The target was an HNH nuclease domain-containing protein from a Gammaproteobacteria bacterium.

Target sequence: MMTPRQQRLHAMTQQTHDSNCWIWQGQVSNSGYGRVMETQPDRSTKMVSAQTASYHAFVGAVPDGHLVRQRCGQRLCINPDHLELLAV

Starting nanobody, numbered sequentially: QVQLVESGGGLVQAGGSLRLSCAASGSISSLDGVGWYRQAPGKQRELVAVITSNGRTDYADSVEGRSTISSDNAKNTVYLQLSSLKPEDTAVYYCNAEKDRWDDGDRFEDYWGQGTQVTVSS

Folding the sequences together gives this model.
């Protein structure tokens, strides 16, 4: 049972059968990553990466000094099972 | 280094229209996205509209149906057309550009204009 945020993010994807990737269908940056407009906890609104939004919605908070990347190699994938934290 | 200059703000009556312009000093085709934010007195800055490099647009609920963001890459300019203006649209409007300098899709450099005042009278 998905939350409304999880449902909204999943609905913005097309799922592949071969790799089980969730391919982002929304806005795409020049660097090839998905982008999504979201309201922040302080009520401001801004663009965030689609993979980071998915990680936060399905997995949990991203610690300071980390970012979210796709272990599957597909920059537009936001399947939480294909996302990992990277210390930077 | 990208510099952004907004124009087109001013005083307008409720129900009227304005077109805001954001002129960039460099090529906007190298940017990951360009957007318009606004901040009214006593409120948090909010994203109003965004256009990304694939040409897709998105709008805040508060302006959806009353605004259009577009780009003219030859002029390095992004436009925000606002119509059916309401007093609650009164704010300083800022142009913002983003660039993924580290090619990681997460850490973006932001460039901001100085803002242009929009005042909607009743």
């Amino acid at each position: 049972m998905m939350t409304p945020r999880q449902q909204r993010l999943h609905a913005m994807t097309q799922q592949t059968h071969d790799s089980n990737c969730w391919i982002w269908q929304g806005q795409v940056s020049n660097s090839g990553y998905g982008r999504v407009m979201e309201t922040q906890p302080d009520r401001s609104t801004k663009m965030v990466s689609a993979q980071t939004a998915s990680y936060h919605a399905f997995v949990g908070a991203v610690p300071d000094g980390h970012l979210v990347r796709q272990r599957c190699g597909q920059r537009l994938c936001i399947n939480p099972d294909h996302l990992e934290l990277l210390a930077v | 280094q990208v510099q952004l200059v907004e124009s087109g703000g001013g005083l307008v009556q409720a129900g009227g229209s304005l077109r805001l312009s954001c002129a960039a000093s460099g090529s906007i085709s190298s940017l990951d996205g360009v957007g318009w934010y606004r901040q009214a007195p006593g409120k948090q800055r909010e994203l109003v509209a965004v256009i990304t490099s694939n040409g897709r647009t998105d709008y805040a609920d508060s302006v959806e149906g009353r605004s259009t963001i577009s780009s003219d890459n030859a002029k390095n300019t992004v436009y925000l057309q606002l119509s059916s203006l309401k007093p609650e649209d009164t704010a300083v409007y800022y142009c913002n550009a983003e660039k993924d300098r580290w090619d990681d899709g997460d850490r973006f450099e932001d460039y901001w204009g100085q803002g242009t005042q929009v005042t909607v009278s009743s």

All structures and binding changes here were predicted by computation, not observed in experiments.

## Design 1

D32I with Y59R scored far below the starting nanobody, which remained the incumbent. In CDR1, D32 had hydrogen-bonded to the backbone of target N30 and S31, something an isoleucine side chain cannot do. Y59 in CDR2 had only grazed target M37. The variant could not be placed reliably, so its contacts were unknown.

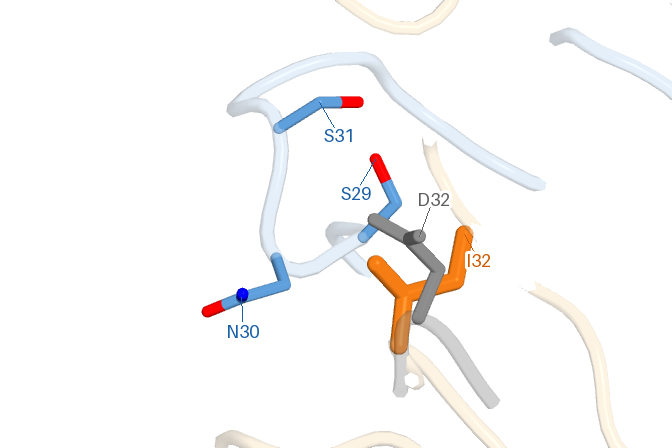
D32I overlaid on the earlier pose near target S29, N30 and S31, with the old side chain gray, the new orange and the target blue. In every panel, a dashed line is a polar contact in that particular model; a bond that most other predictions lack is treated as absent in the text.

## Design 2

The modelled interface deteriorated with S53P and N54T, both in CDR2. S53 had hydrogen-bonded to the backbone of target V28 and N30, while N54 rested against V28. Proline has no hydrogen-bond donor, a plausible cause, though no dependable pose emerged.

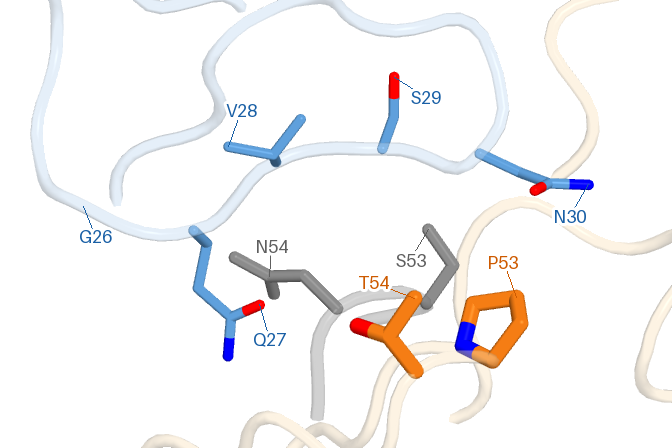
S53P and N54T beside target G26 through N30.

## Design 3

L31F and V50T brought a large predicted loss. L31 in CDR1 had only brushed target N30, but V50 in CDR2 lay against target M47. Threonine would put a hydroxyl into that nonpolar contact. With the pose uncertain, neither change could be singled out.

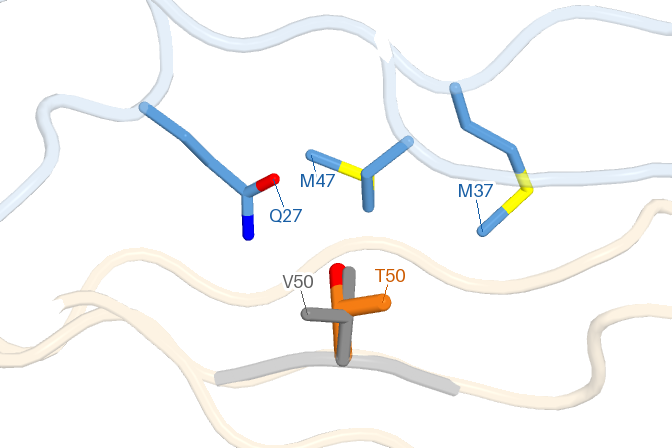
V50T overlaid on the earlier pose near target Q27, M37 and M47.

## Design 4

Two CDR3 changes, D103R and R107K, were predicted to destabilize the complex greatly. D103 had formed a salt bridge with target R75, and R107 had touched target V88. Reversing the charge near R75 may have caused repulsion, but there was no trustworthy pose to check.

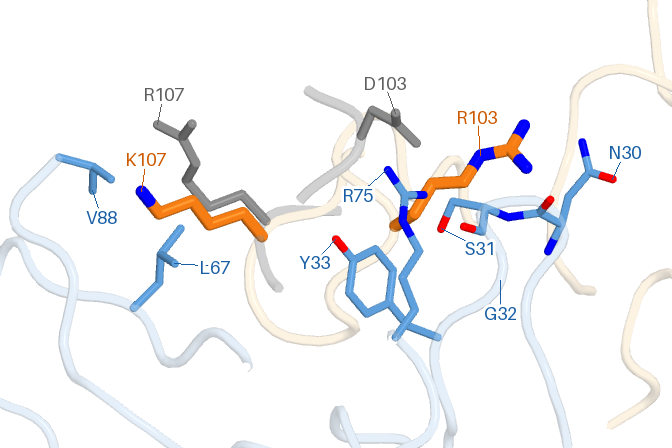
D103R and R107K overlaid on the earlier pose, with target residues including L67, R75 and V88.

## Design 5

D32L with T52F scored far below the incumbent. Leucine removed D32's hydrogen-bonding group, and phenylalanine added a bulky ring where the binder's T52, in CDR2, had met target Q27. Both were plausible mismatches for this polar loop, and the binding position was unresolved.

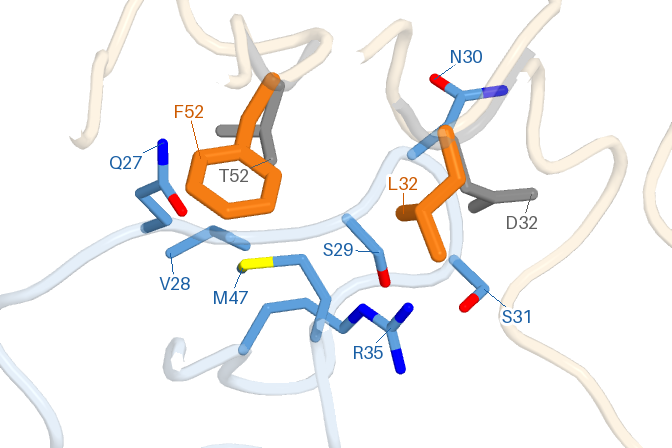
D32L and T52F overlaid on the earlier pose near target Q27 through S31.

## Design 6

A large predicted loss followed S53T and D106Y. D106 in CDR3 had hydrogen-bonded to target T52 and leaned on target L67. Tyrosine might have crowded that spot, or threonine's extra methyl might have disturbed S53's backbone bonds. The pose was too uncertain to tell.

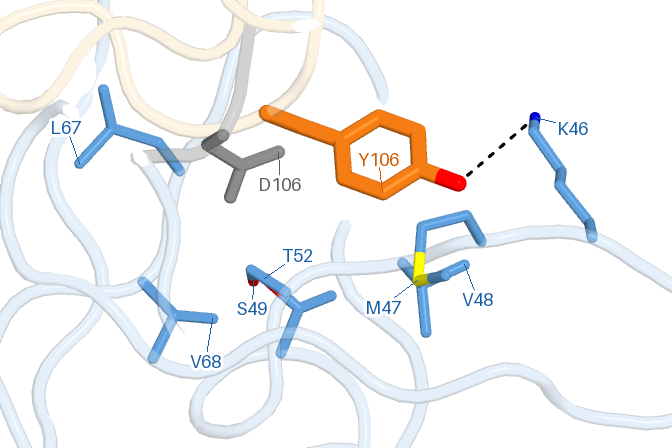
D106Y among target residues including S49, T52 and L67.

## Design 7

With T52D and D110K, the modelled interface improved, and this design became the incumbent. D52 kept the contact with target Q27 and added a hydrogen bond to the target's V28 backbone, a natural job for a carboxylate. Position 110 in CDR3 had no persistent contact before or after, though its charge could have mattered.

Elsewhere, the backbones of the binder's S29 and S30 gained bonds to target N30, and D104's backbone gained one to target R69. D32 lost its bond to target S31.

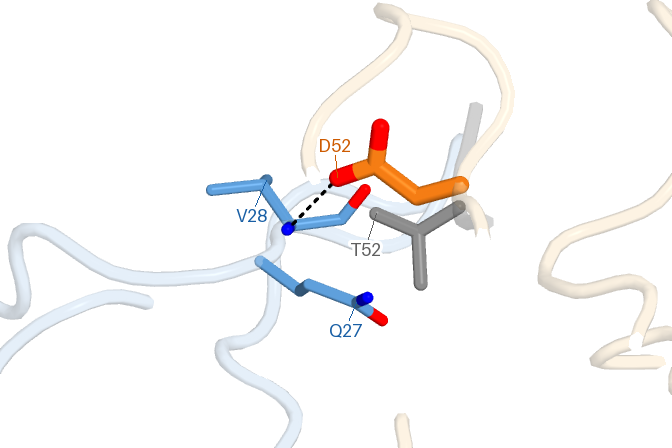
T52D beside target Q27 and V28.

## Design 8

D52I and D100E were predicted to destabilize the complex severely, and left no reliable pose. Isoleucine could not keep D52's new bond to target V28. Glutamate lengthened a CDR3 side chain that had hydrogen-bonded to target S31. Either could have been responsible.

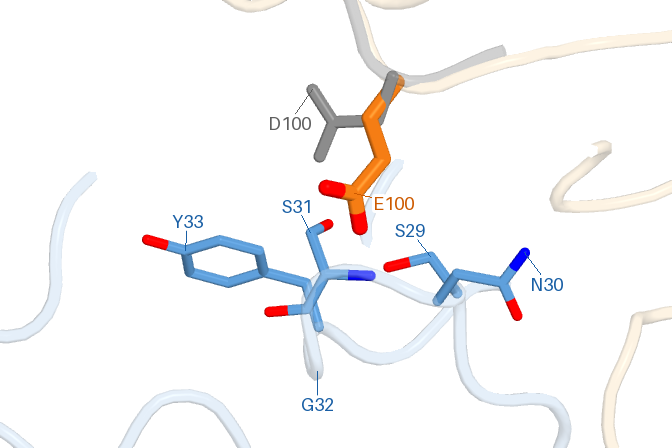
D100E overlaid on the earlier pose near target S29 through Y33.

## Design 9

D58E and D100E gave a predicted gain, and both were carried forward. In CDR2, D58 had simply touched target M37, whereas E58 also bonded to its backbone. E100 kept the bond to target S31 and added bonds to that residue's backbone and to target S29. The longer acids apparently reached more partners, which also made D52I the likelier cause of the previous loss.

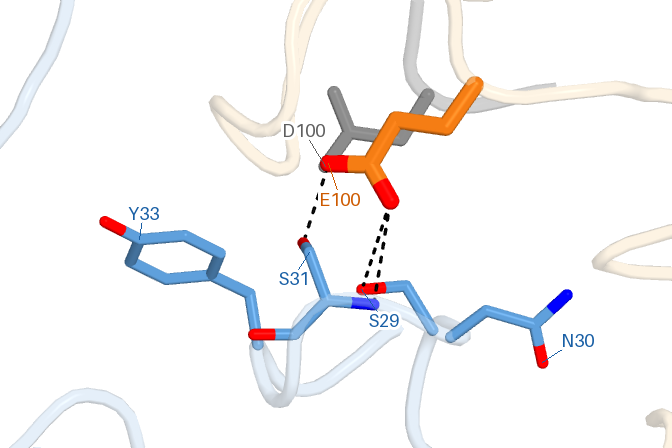
D100E beside target S29, N30, S31 and Y33.

## Design 10

N54R with D106Y scored below the incumbent. N54 now only skimmed target V28, while R54 bonded to the backbone of target V28 and S29. Y106 stayed against target L67 but lacked the aspartate's bonds to target S49 and T52. That sacrifice may have outweighed the arginine's additions.

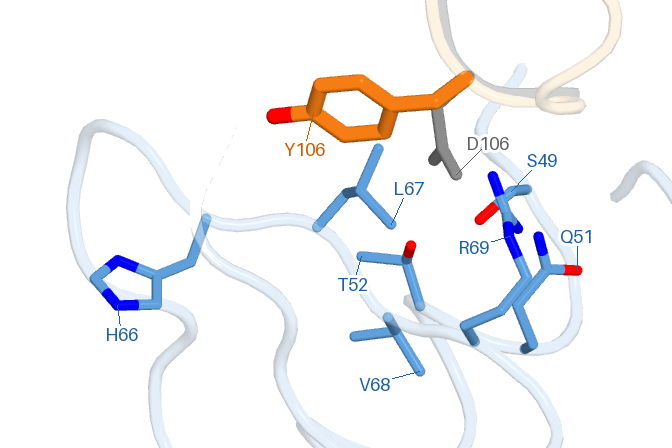
D106Y among target residues including S49, T52 and L67.

## Design 11

The modelled interface deteriorated sharply with D52T and E58D, which restored two starting residues. The shorter side chains put the bonds to the target's V28 and M37 backbones at risk. No credible pose was found, even though the starting nanobody had accommodated both residues.

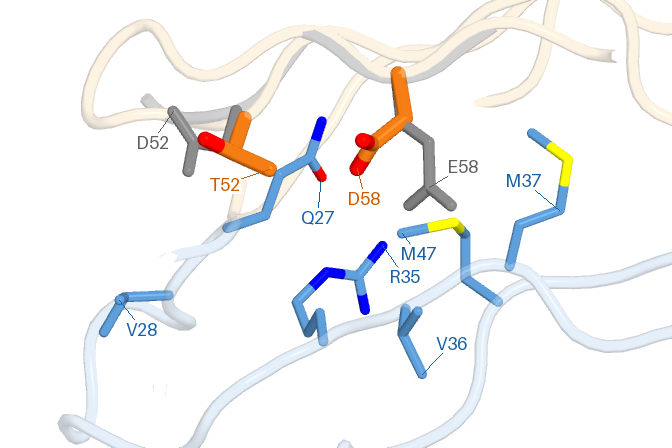
D52T and E58D overlaid on the earlier pose near target Q27, V28 and M37.

## Design 12

D32N and D106N produced a large predicted loss. The contacts did little to explain it. N32 no longer nestled against target N30 but still bonded to its backbone, and N106 kept the aspartate's contacts while adding a bond to the target's V68 backbone. Each amide removed a negative charge, so electrostatics may have mattered.

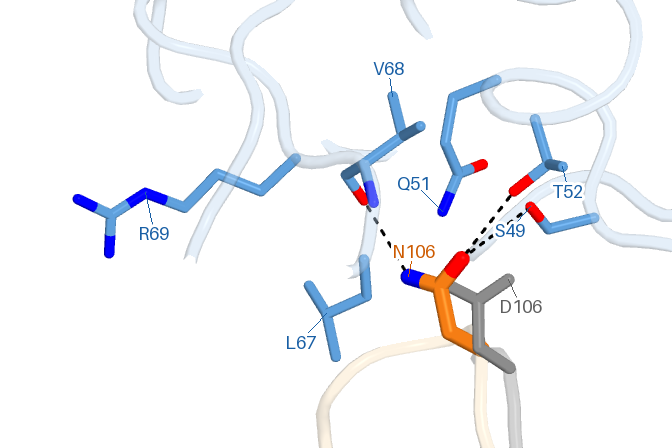
D106N beside target residues including S49, T52, L67 and V68.

## Design 13

D52E with E58L fell far below the incumbent's score and gave no dependable pose. Glutamate kept the charge at 52 but may have been too long for the bond to target V28. Leucine could suit the side chain of target M37, but could not replace E58's bond to its backbone.

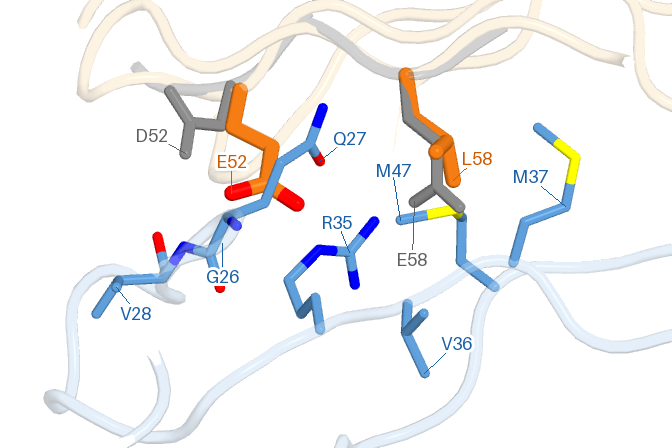
D52E and E58L overlaid on the earlier pose near target Q27, V28 and M37.

## Design 14

D32T and R56T were predicted to destabilize the complex. T32 touched target S29 and R35 but lacked D32's bond to the target's N30 backbone, and the binder's S30 and S53 also lost bonds to N30. T56 in CDR2 preserved the arginine's contacts with target Q27, so the thinner network around N30 seemed the likelier explanation.

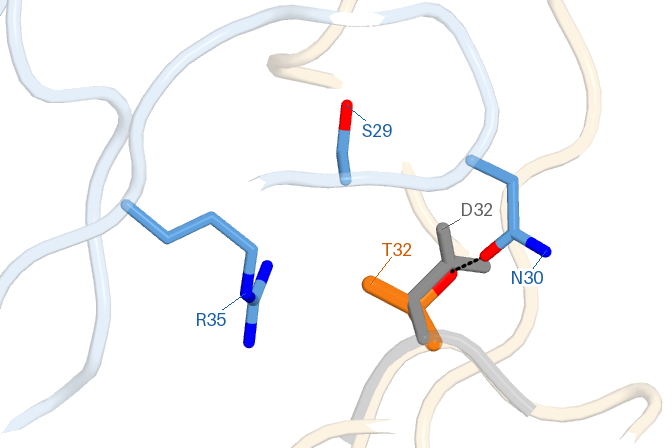
D32T beside target S29, N30 and R35.

## Design 15

E58D with R101K scored about level with the incumbent, which stayed in place. D58 still touched target M37 but lost the backbone bond, and neither CDR3 residue at 101 made a lasting contact. That bond therefore looked dispensable, pointing toward D100E for design 9's gain and D52T for design 11's loss.

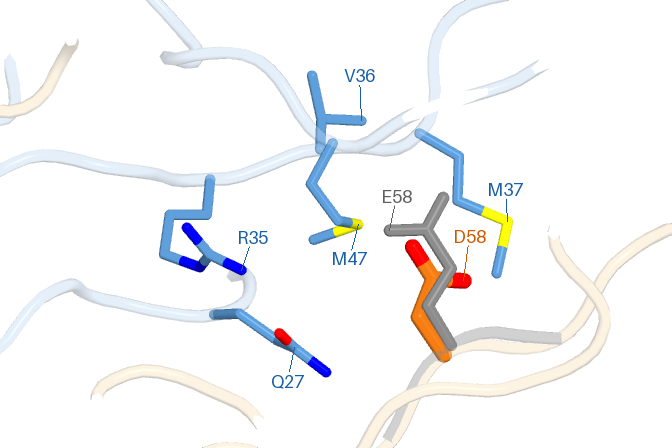
E58D near target residues including V36, M37 and M47.

## Design 16

V50L and E100T led to a large predicted loss. L50 kept valine's contact with target M47 and its backbone bond to target Q27. T100, shorter and uncharged, held none of the glutamate's bonds to target S29 and S31. That was the more evident cause, although the binder's L47 and D106 also lost contacts with target K46 and L67, respectively.

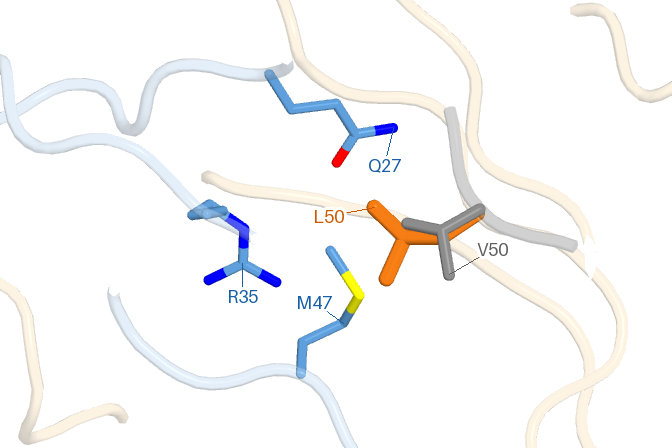
V50L near target Q27, R35 and M47.

## Design 17

N54R and T57P, both in CDR2, were predicted to stabilize the complex, and this design became the incumbent. As before the changes, position 54 only grazed target V28 and position 57 only grazed target Q27. E58 gained contact with target V36, while the binder's Q44 and F108 each lost a contact. These shifts did not explain the gain, though proline may have stiffened the binder locally.

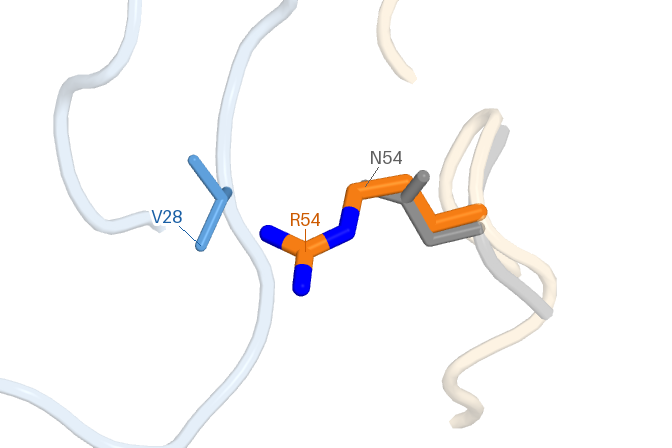
N54R beside target V28.

## What the predictions favored

Design 17 was the overall best, scoring far above the start with a confidently modelled interface. It carried T52D, N54R, T57P, D58E, D100E and D110K.

Final sequence: QVQLVESGGGLVQAGGSLRLSCAASGSISSLDGVGWYRQAPGKQRELVAVIDSRGRPEYADSVEGRSTISSDNAKNTVYLQLSSLKPEDTAVYYCNAEKERWDDGDRFEKYWGQGTQVTVSS

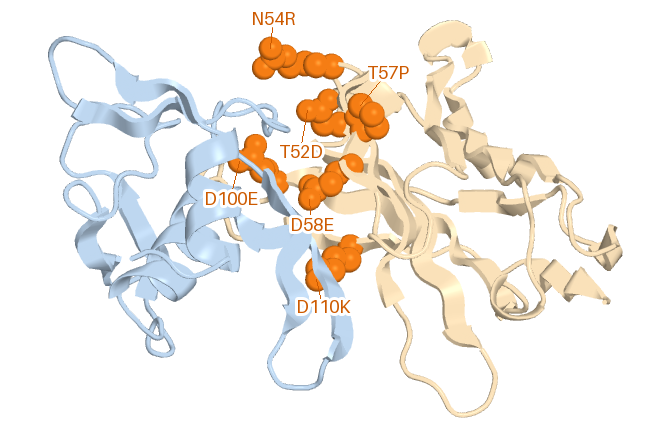
The final complex, target pale blue and binder pale orange, with side chains that differ from the start as orange spheres.

Because changes came in pairs, individual preferences were inferences. The predictions chiefly favored polar side chains of the right length along the target's Q27 to S31 loop. Binder D52 and D32 bonded to its backbone, S53 to N30, and E100 to S29 and S31, while R56 held the neighboring Q25 to Q27 stretch.

Nonpolar contact came from framework L47 and from V50 around target M47, and either acid served at binder position 58 beside target M37. In CDR3, D106 bonded to target S49 and T52. E98 formed a salt bridge with target R35, although neither it nor L47 was varied.

The predictions argued against replacing D32, D52 or D106, even with close relatives, and against proline or threonine at 53, arginine at 103 and threonine at 100. Overall, they favored small, well-placed acids and hydrogen bonds to the target's backbone over added hydrophobic bulk.